The target was the coat protein from Fiersviridae.

Target sequence: MPAMAAIVCKKADETTDITYDALSGSPGDGGQAMWRQDTGAAVGLPVGYRATLTMSTQWNGPRTARRATLVYKRPYSLLNSTTNRYESQDSLVARTEITVPQAIPASEINEGVYQFLNLIGKASGLVKQCVAAGYAAT

Starting nanobody (VHH), numbered sequentially along the chain: EVQLVESGGGLVQPGRSLTLSCAASGFTVSTNRMGWYRQAPGKQRELVAAIDGDKAGYADSVKGRFTISRDNAKNSIYLQMNSLRPEDTALYYCARHVEDKGGYYLVWGQGTQVTVSS

In silico complex, binder last:
């Protein structure tokens, strides 16, 4: 398994890099690995208002499949200029669950996982645009 | 009592540089999250740069042009502003981030005016 490391990805402009720092690796089956955006303007925010990605993987009961759960949480806060306080308004939450059966050939699992993530992560792609707008493709 | 005093603002031509200073009293800057904010007429205050321990972070609009720094001996923070643009015209505030049982809030100085024009 790859070692815990920071993740560099693109901002919404698809050109500018942004880094999510590695906070902790998974301690084992069902344990969470965590990243947090501690770079850029986030340095000016309390840690509870910063975006995070968590990842956990575990066996199902009969140990026939691995279940991966990814949770991205991005709080939105405003600085109220009258009170000088940060006010948490809401959070964007993305949850992805992938069931990886062990009886299927490893090459088929690898291809399926990569194609799924590439479909939803395609730069300027249809899925990103529809989700951001809040409407399904028509 | 906690005070933050900004200085170093002025009128400069586009493309030039300016350094803002913020002298703090009543607390130690090195153990606090500090920042520079700015407010243009008719707009809300926005973060420009922040420093927390060894980390510095910047708003996208100023990244690569502005640098925040800290001088622990003088209990001060600075904002080096290079390649200034008319859009950087604003009142610049030094701020301390404070946490209490009611949440997170900012304590500000009086601000220093930066005007970038030909």
């Amino acid at each position: 398994m790859p070692a815990m490391a920071a993740i560099v990805c693109k901002k919404a402009d698809e050109t500018t890099d942004i880094t999510y720092d590695a906070l902790s690796g998974s301690p084992g089956d069902g344990g969470q690995a965590m990243w947090r955006q501690d770079t850029g303007a986030a340095v000016g925010l309390p840690v509870g208002y910063r975006a995070t990605l968590t990842m956990s993987t575990q066996w199902n009961g009969p140990r026939t499949a691995r279940r991966a759960t990814l949770v991205y949480k991005r709080p939105y806060s405003l600085l109220n200029s009258t009170t000088n306080r940060y006010e948490s308004q809401d959070s964007l939450v993305a949850r992805t669950e992938i069931t990886v059966p062990q009886a299927i050939p490893a090459s088929e699992i690898n291809e399926g996982v990569y194609q799924f993530l590439n479909l939803i992560g395609k730069a300027s792609g249809l899925v990103k645009q529809c989700v951001a707008a809040g409407y399904a493709a028509t | 009592e906690v005070q933050l005093v900004e200085s170093g603002g002025g009128l400069v031509q586009p493309g030039r540089s300016l350094t803002l200073s913020c002298a703090a009293s009543g607390f130690t800057v090195s153990t606090n999250r500090m920042g520079w904010y700015r407010q243009a007429p008719g707009k809300q205050r926005e973060l420009v740069a922040a420093i927390d321990g060894d980390k510095a972070g910047y708003a996208d609009s100023v990244k690569g042009r502005f640098t925040i720094s800290r001088d622990n001996a003088k209990n001060s923070i600075y904002l080096q502003m290079n390649s200034l643009r008319p859009e950087d015209t604003a009142l610049y505030y030094c701020a301390r981030h404070v946490e209490d049982k009611g949440g997170y809030y900012l304590v500000w100085g009086q601000g220093t005016q930066v005007t970038v024009s030909s």

All structures and outcomes described here are computed predictions, and none has been checked by experiment.

## Variant 1: Y58L

The substitution Y58L, in CDR2 of the binder, gave a predicted gain over the starting design. Tyrosine and leucine both made a backbone-to-backbone hydrogen bond with target A41, so the contacts did not explain the preference for the smaller side chain. This variant became the template, the design on which further substitutions were made.

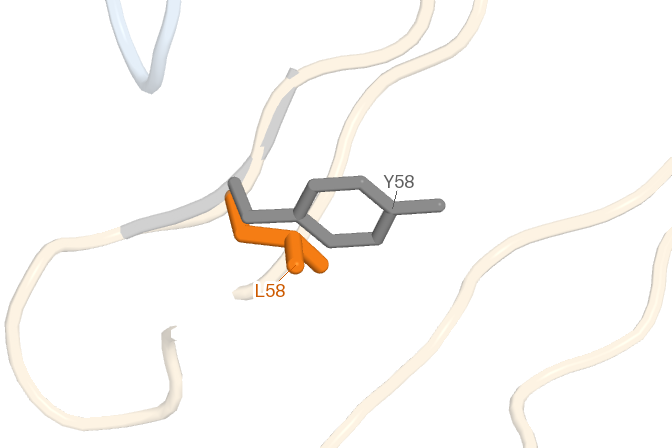
Y58L is shown with the old side chain gray and the new one orange; target residues, blue in other close-ups, are too distant to be drawn. Each close-up shows one of several predicted models, with close polar atoms joined by dashes; the text follows the consensus of the predictions, so the two can differ.

## Variant 2: G102Y

G102Y, in CDR3, left predicted affinity essentially unchanged. The glycine backbone had hydrogen-bonded to target R85, which the tyrosine only grazed. Binder H97 traded its contacts with target G44 for contacts with P46 and Y86, while binder Y104 stopped resting against target Y86. These shifts may have offset one another, and the template was kept.

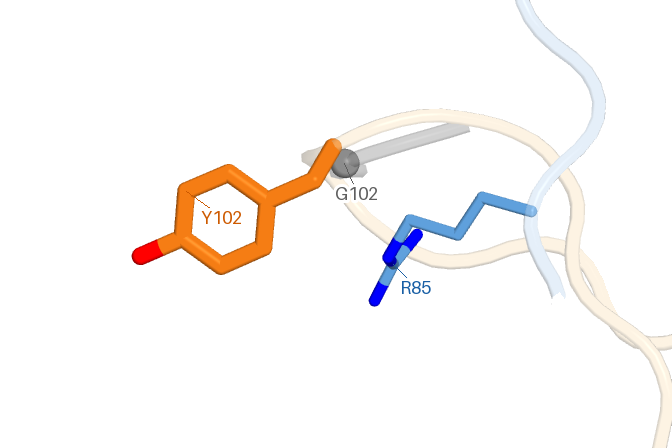
G102Y is shown beside target R85.

## Variant 3: L58I

L58I, in CDR2, was about level with the template by the score. Leucine's backbone hydrogen bond to target A41 gave way to marginal contact with G40 and A41, suggesting that this bond contributed little. Leucine was retained.

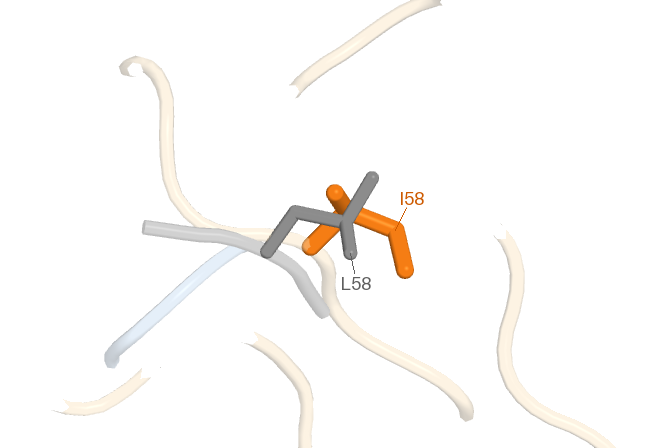
L58I is shown with no target residue near enough to draw.

## Variant 4: Y104F/L106Y

The CDR3 pair Y104F/L106Y was predicted to boost binding. F104 kept the tyrosine's contacts with target P46 and Y86, including the backbone hydrogen bond to Y86, and also reached Y49 and S77. Y106 lay against target Y86 but gave up leucine's contact with L79 and its backbone bond to N84.

Elsewhere, binder E99 gained contact with target P46, while binder Y37, L58 and G102 lost hydrogen bonds to target Y86, A41 and R85, respectively. A better fit of aromatic rings against this proline and tyrosine surface may have outweighed those losses, although neither substitution could be credited alone. Both were carried into the new template.

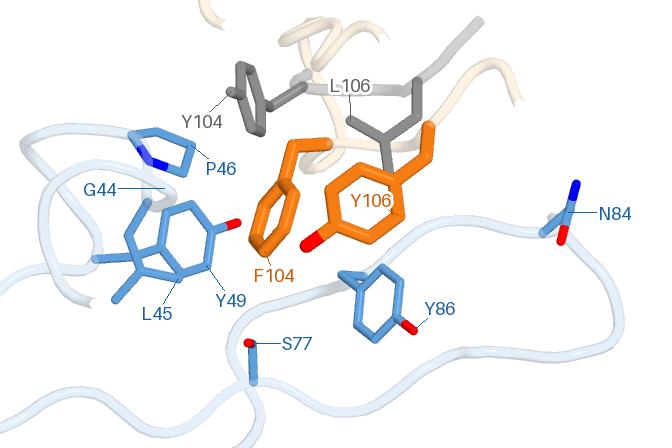
Y104F/L106Y is shown among target G44, L45, P46, Y49, S77, N84 and Y86.

## Variant 5: G103M

G103M, in CDR3, produced a large predicted loss. Glycine had made only faint contact with target Y49 and Y86, and the methionine variant could not be placed reliably on the target. The loop may need glycine's small size or its freedom to adopt unusual backbone angles. G103 stayed.

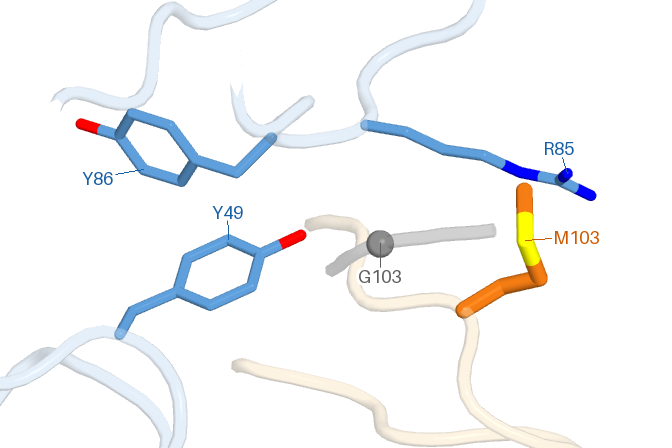
G103M is shown with target Y49, R85 and Y86.

## Variant 6: G57R/Y105V

G57R/Y105V, spanning CDR2 and CDR3, was expected to be a far weaker binder. In the template, G57 skimmed target G40 and V43, and Y105 rested against target R85. The variant yielded no dependable binding geometry. Crowding by arginine and removal of the aromatic ring were both plausible causes, and neither substitution was kept.

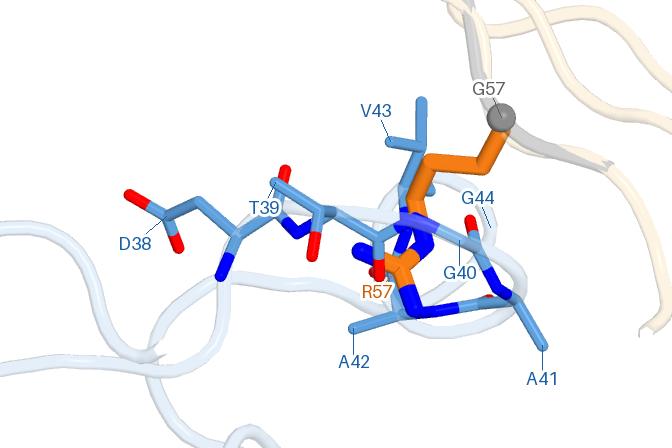
G57R, with the variant laid onto the template's pose, is shown beside target residues D38 through G44.

## Variant 7: G57S

The single CDR2 substitution G57S was far inferior by the score. Where glycine had sat lightly against target G40 and V43, even serine left the complex without a trustworthy arrangement. This suggested that position 57 either lacked room for a side chain or required a backbone shape peculiar to glycine. The template was unchanged.

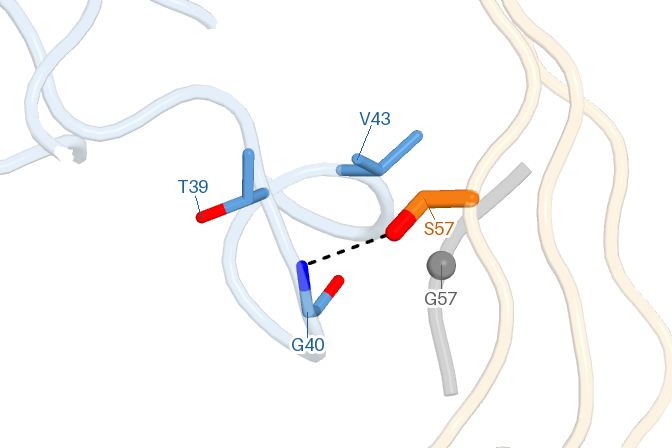
G57S is shown near target T39, G40 and V43.

## Variant 8: R33S

With R33S, in CDR1, predicted affinity was lower. Arginine had hydrogen-bonded to the backbone of target V43 and lain along G44 and L45, whereas serine scarcely reached V43. Binder H97 also lost its hydrogen bond to target G44, although binder F104 gained contact with target L45. Arginine's reach apparently outweighed any repulsion from nearby target R50, and it was retained.

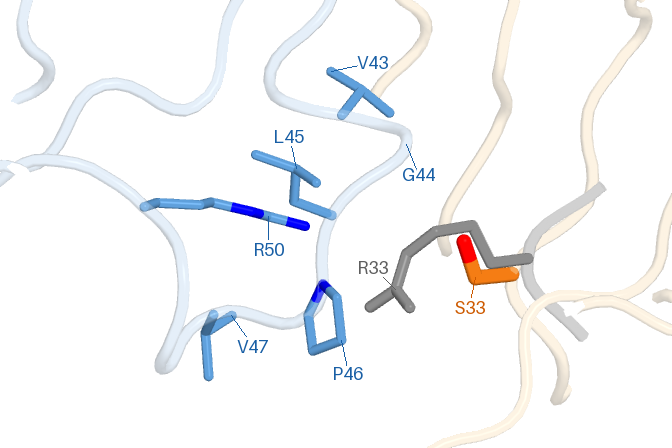
R33S is shown with target V43, G44, L45, P46, V47 and R50.

## Variant 9: H97I

H97I, in CDR3, was expected to be a stronger binder. Histidine had touched target G44 and hydrogen-bonded to its backbone. Isoleucine instead settled against target P46, which binder R33 now contacted as well. A branched hydrocarbon suits the nonpolar ring of proline, and that fit may have been worth more than the hydrogen bond. This variant became the template.

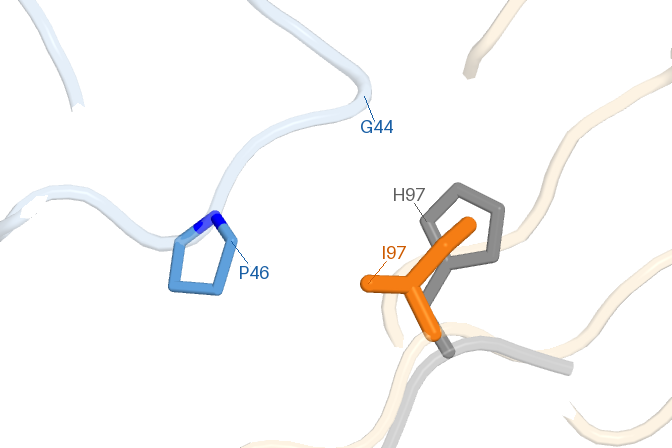
H97I is shown beside target G44 and P46.

## Variant 10: R33K/D52E

R33K/D52E, in CDR1 and CDR2, was predicted to diminish binding. Lysine kept the hydrogen bond to target V43 and the contact with G44, but lacked arginine's bond to the L45 backbone and its contacts with L45 and P46. Binder D52 had formed a salt bridge with target R50, whereas glutamate found no stable partner. Binder K55 also lost its salt bridge with target D21, while binder L47 gained contact with target G44.

Both charges were conserved, so side-chain length and shape probably mattered, though the cost could not be divided between the two positions. The pair was discarded.

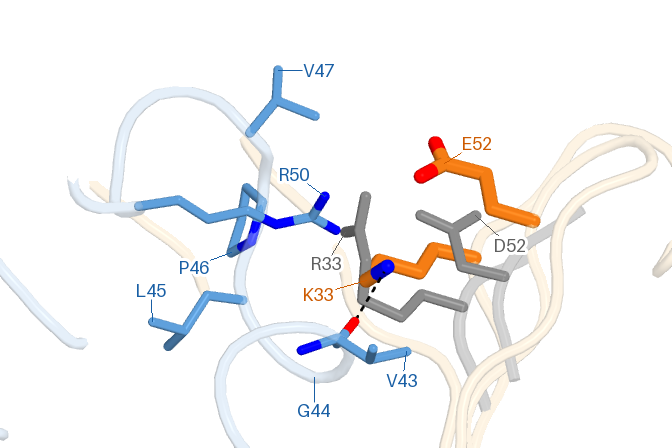
R33K/D52E is shown with target V43 through V47 and R50.

## Variant 11: Y105D

Predicted affinity was much lower with Y105D, in CDR3. Aspartate still touched target R85, as tyrosine had, but formed no salt bridge despite its opposite charge. Binder R33 lost its hydrogen bond to target L45 and its contact with P46, and binder D52 lost its bridge to target R50; binder I97 gained contact with target G44. A broad aromatic face may have supported the arginine, and the wider interface, better than a short carboxylate could. Y105 remained.

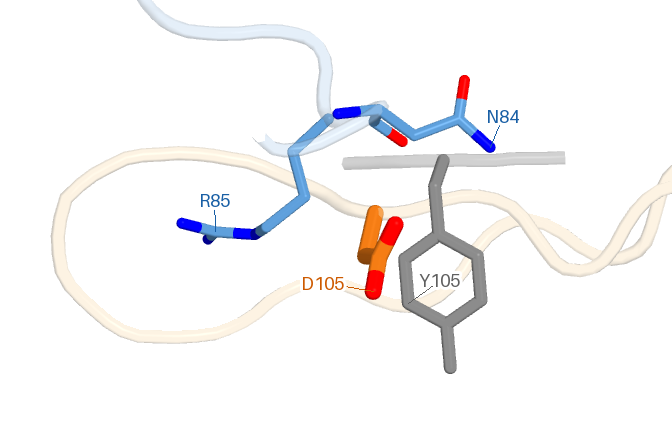
Y105D is shown next to target N84 and R85.

## Variant 12: D52W/L58H

The CDR2 pair D52W/L58H was inferior by the score. Tryptophan replaced the salt bridge to target R50 with a glancing contact on V43, while histidine, like leucine, only brushed target G40 and A41. Binder R33 lost its hydrogen bond to target L45 and its contact with P46, and binder K55 lost its bridge to target D21. The contacts pointed toward position 52 without isolating it, and the template was kept.

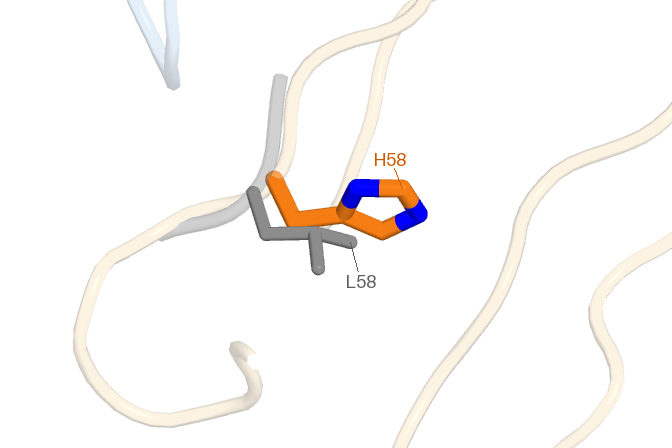
L58H is shown with no target residue within drawing distance.

## Variant 13: D52W

D52W alone gave a predicted loss against the template. Tryptophan again made little contact beyond a touch on target V43, and the bridges to target R50 and D21 and the same contacts of binder R33 disappeared. L58H was therefore unnecessary for those losses. Together with the glutamate variant, this suggested that a short acidic side chain best suited target R50. D52 was retained.

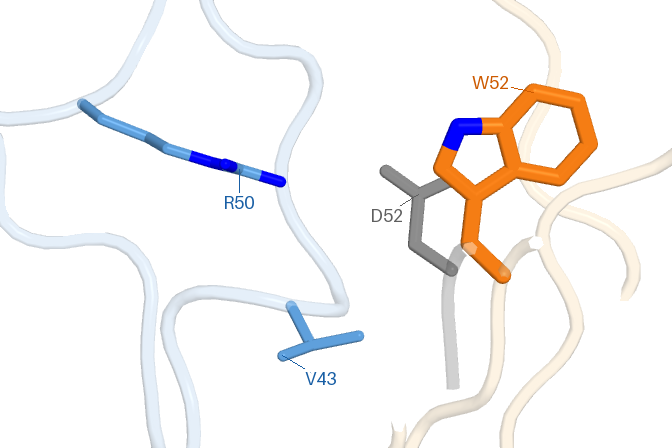
D52W is shown with target V43 and R50.

## Variant 14: G57M/F104W

G57M/F104W, in CDR2 and CDR3, was predicted to diminish binding sharply. Methionine pressed against target G40 and V43, which glycine had only skimmed. Tryptophan kept phenylalanine's contacts and added target L45 and S77, including a hydrogen bond to S77, and binder E99 reached target Y49.

Binder R33, however, lost its hydrogen bonds to target V43 and L45 and its contact with G44. The added bulk may have pushed this target loop away from R33. Earlier results at position 57 cast suspicion on methionine, but F104W was not tried alone. Neither was adopted.

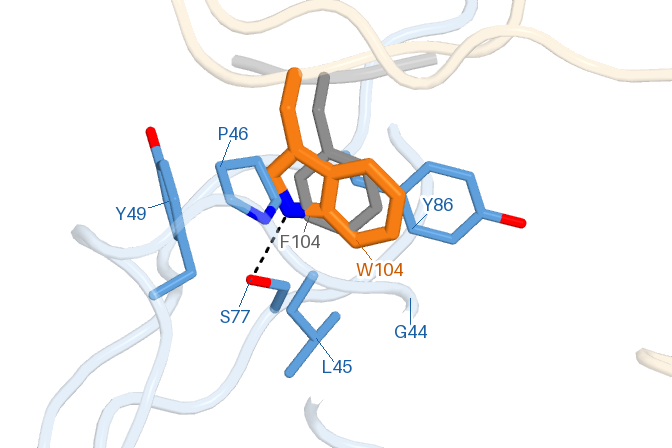
F104W is shown among target G44, L45, P46, Y49, S77 and Y86.

## Variant 15: E99I

E99I, in CDR3, was expected to be a weaker binder. Glutamate and isoleucine both lay against target P46, so the contacts offered no explanation for the difference. E99 was kept.

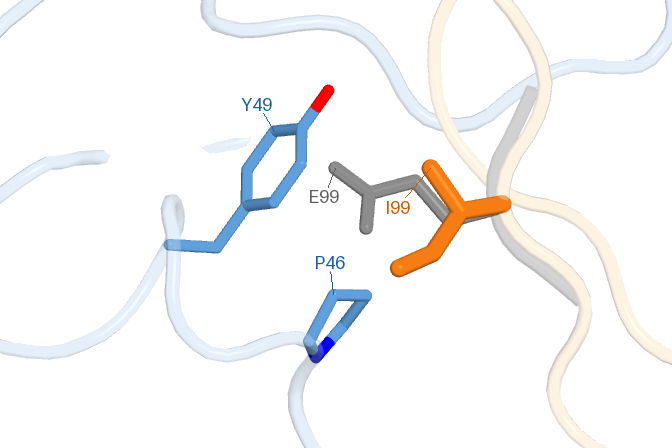
E99I is shown beside target P46 and Y49.

## The final design and the target's preferences

The best design was variant 9, which carried Y58L/H97I/Y104F/L106Y. It was far superior to the start by the score, and its interface was predicted with moderate confidence.

Final sequence: EVQLVESGGGLVQPGRSLTLSCAASGFTVSTNRMGWYRQAPGKQRELVAAIDGDKAGLADSVKGRFTISRDNAKNSIYLQMNSLRPEDTALYYCARIVEDKGGFYYVWGQGTQVTVSS

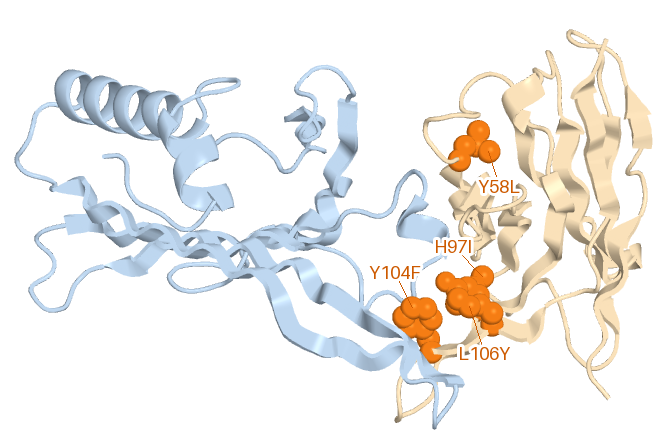
The final complex is shown with the target pale blue, the binder pale orange and the side chains that differ from the start as orange spheres.

The predictions favored a binder that held both the target segment from V43 to P46 and the strand bearing R85 and Y86. On the first, they favored arginine at binder position 33, hydrogen-bonding to the backbone, and nonpolar isoleucine at 97 against P46. On the second, they favored aromatic side chains: Y105 against R85, and F104 and Y106, introduced as a pair, against Y86. Aspartate was preferred at 52, opposite target R50, and leucine or isoleucine at 58. Binder K55, D60 and D100 added salt bridges to target D21, K11 and R85, respectively, but were never varied.

The predictions argued against replacing glycine at 57 or 103, removing the ring at 105, shortening R33, enlarging D52 or exchanging E99 for isoleucine. Extra contacts from bulkier side chains were not favored when R33 lost its hold on the target backbone.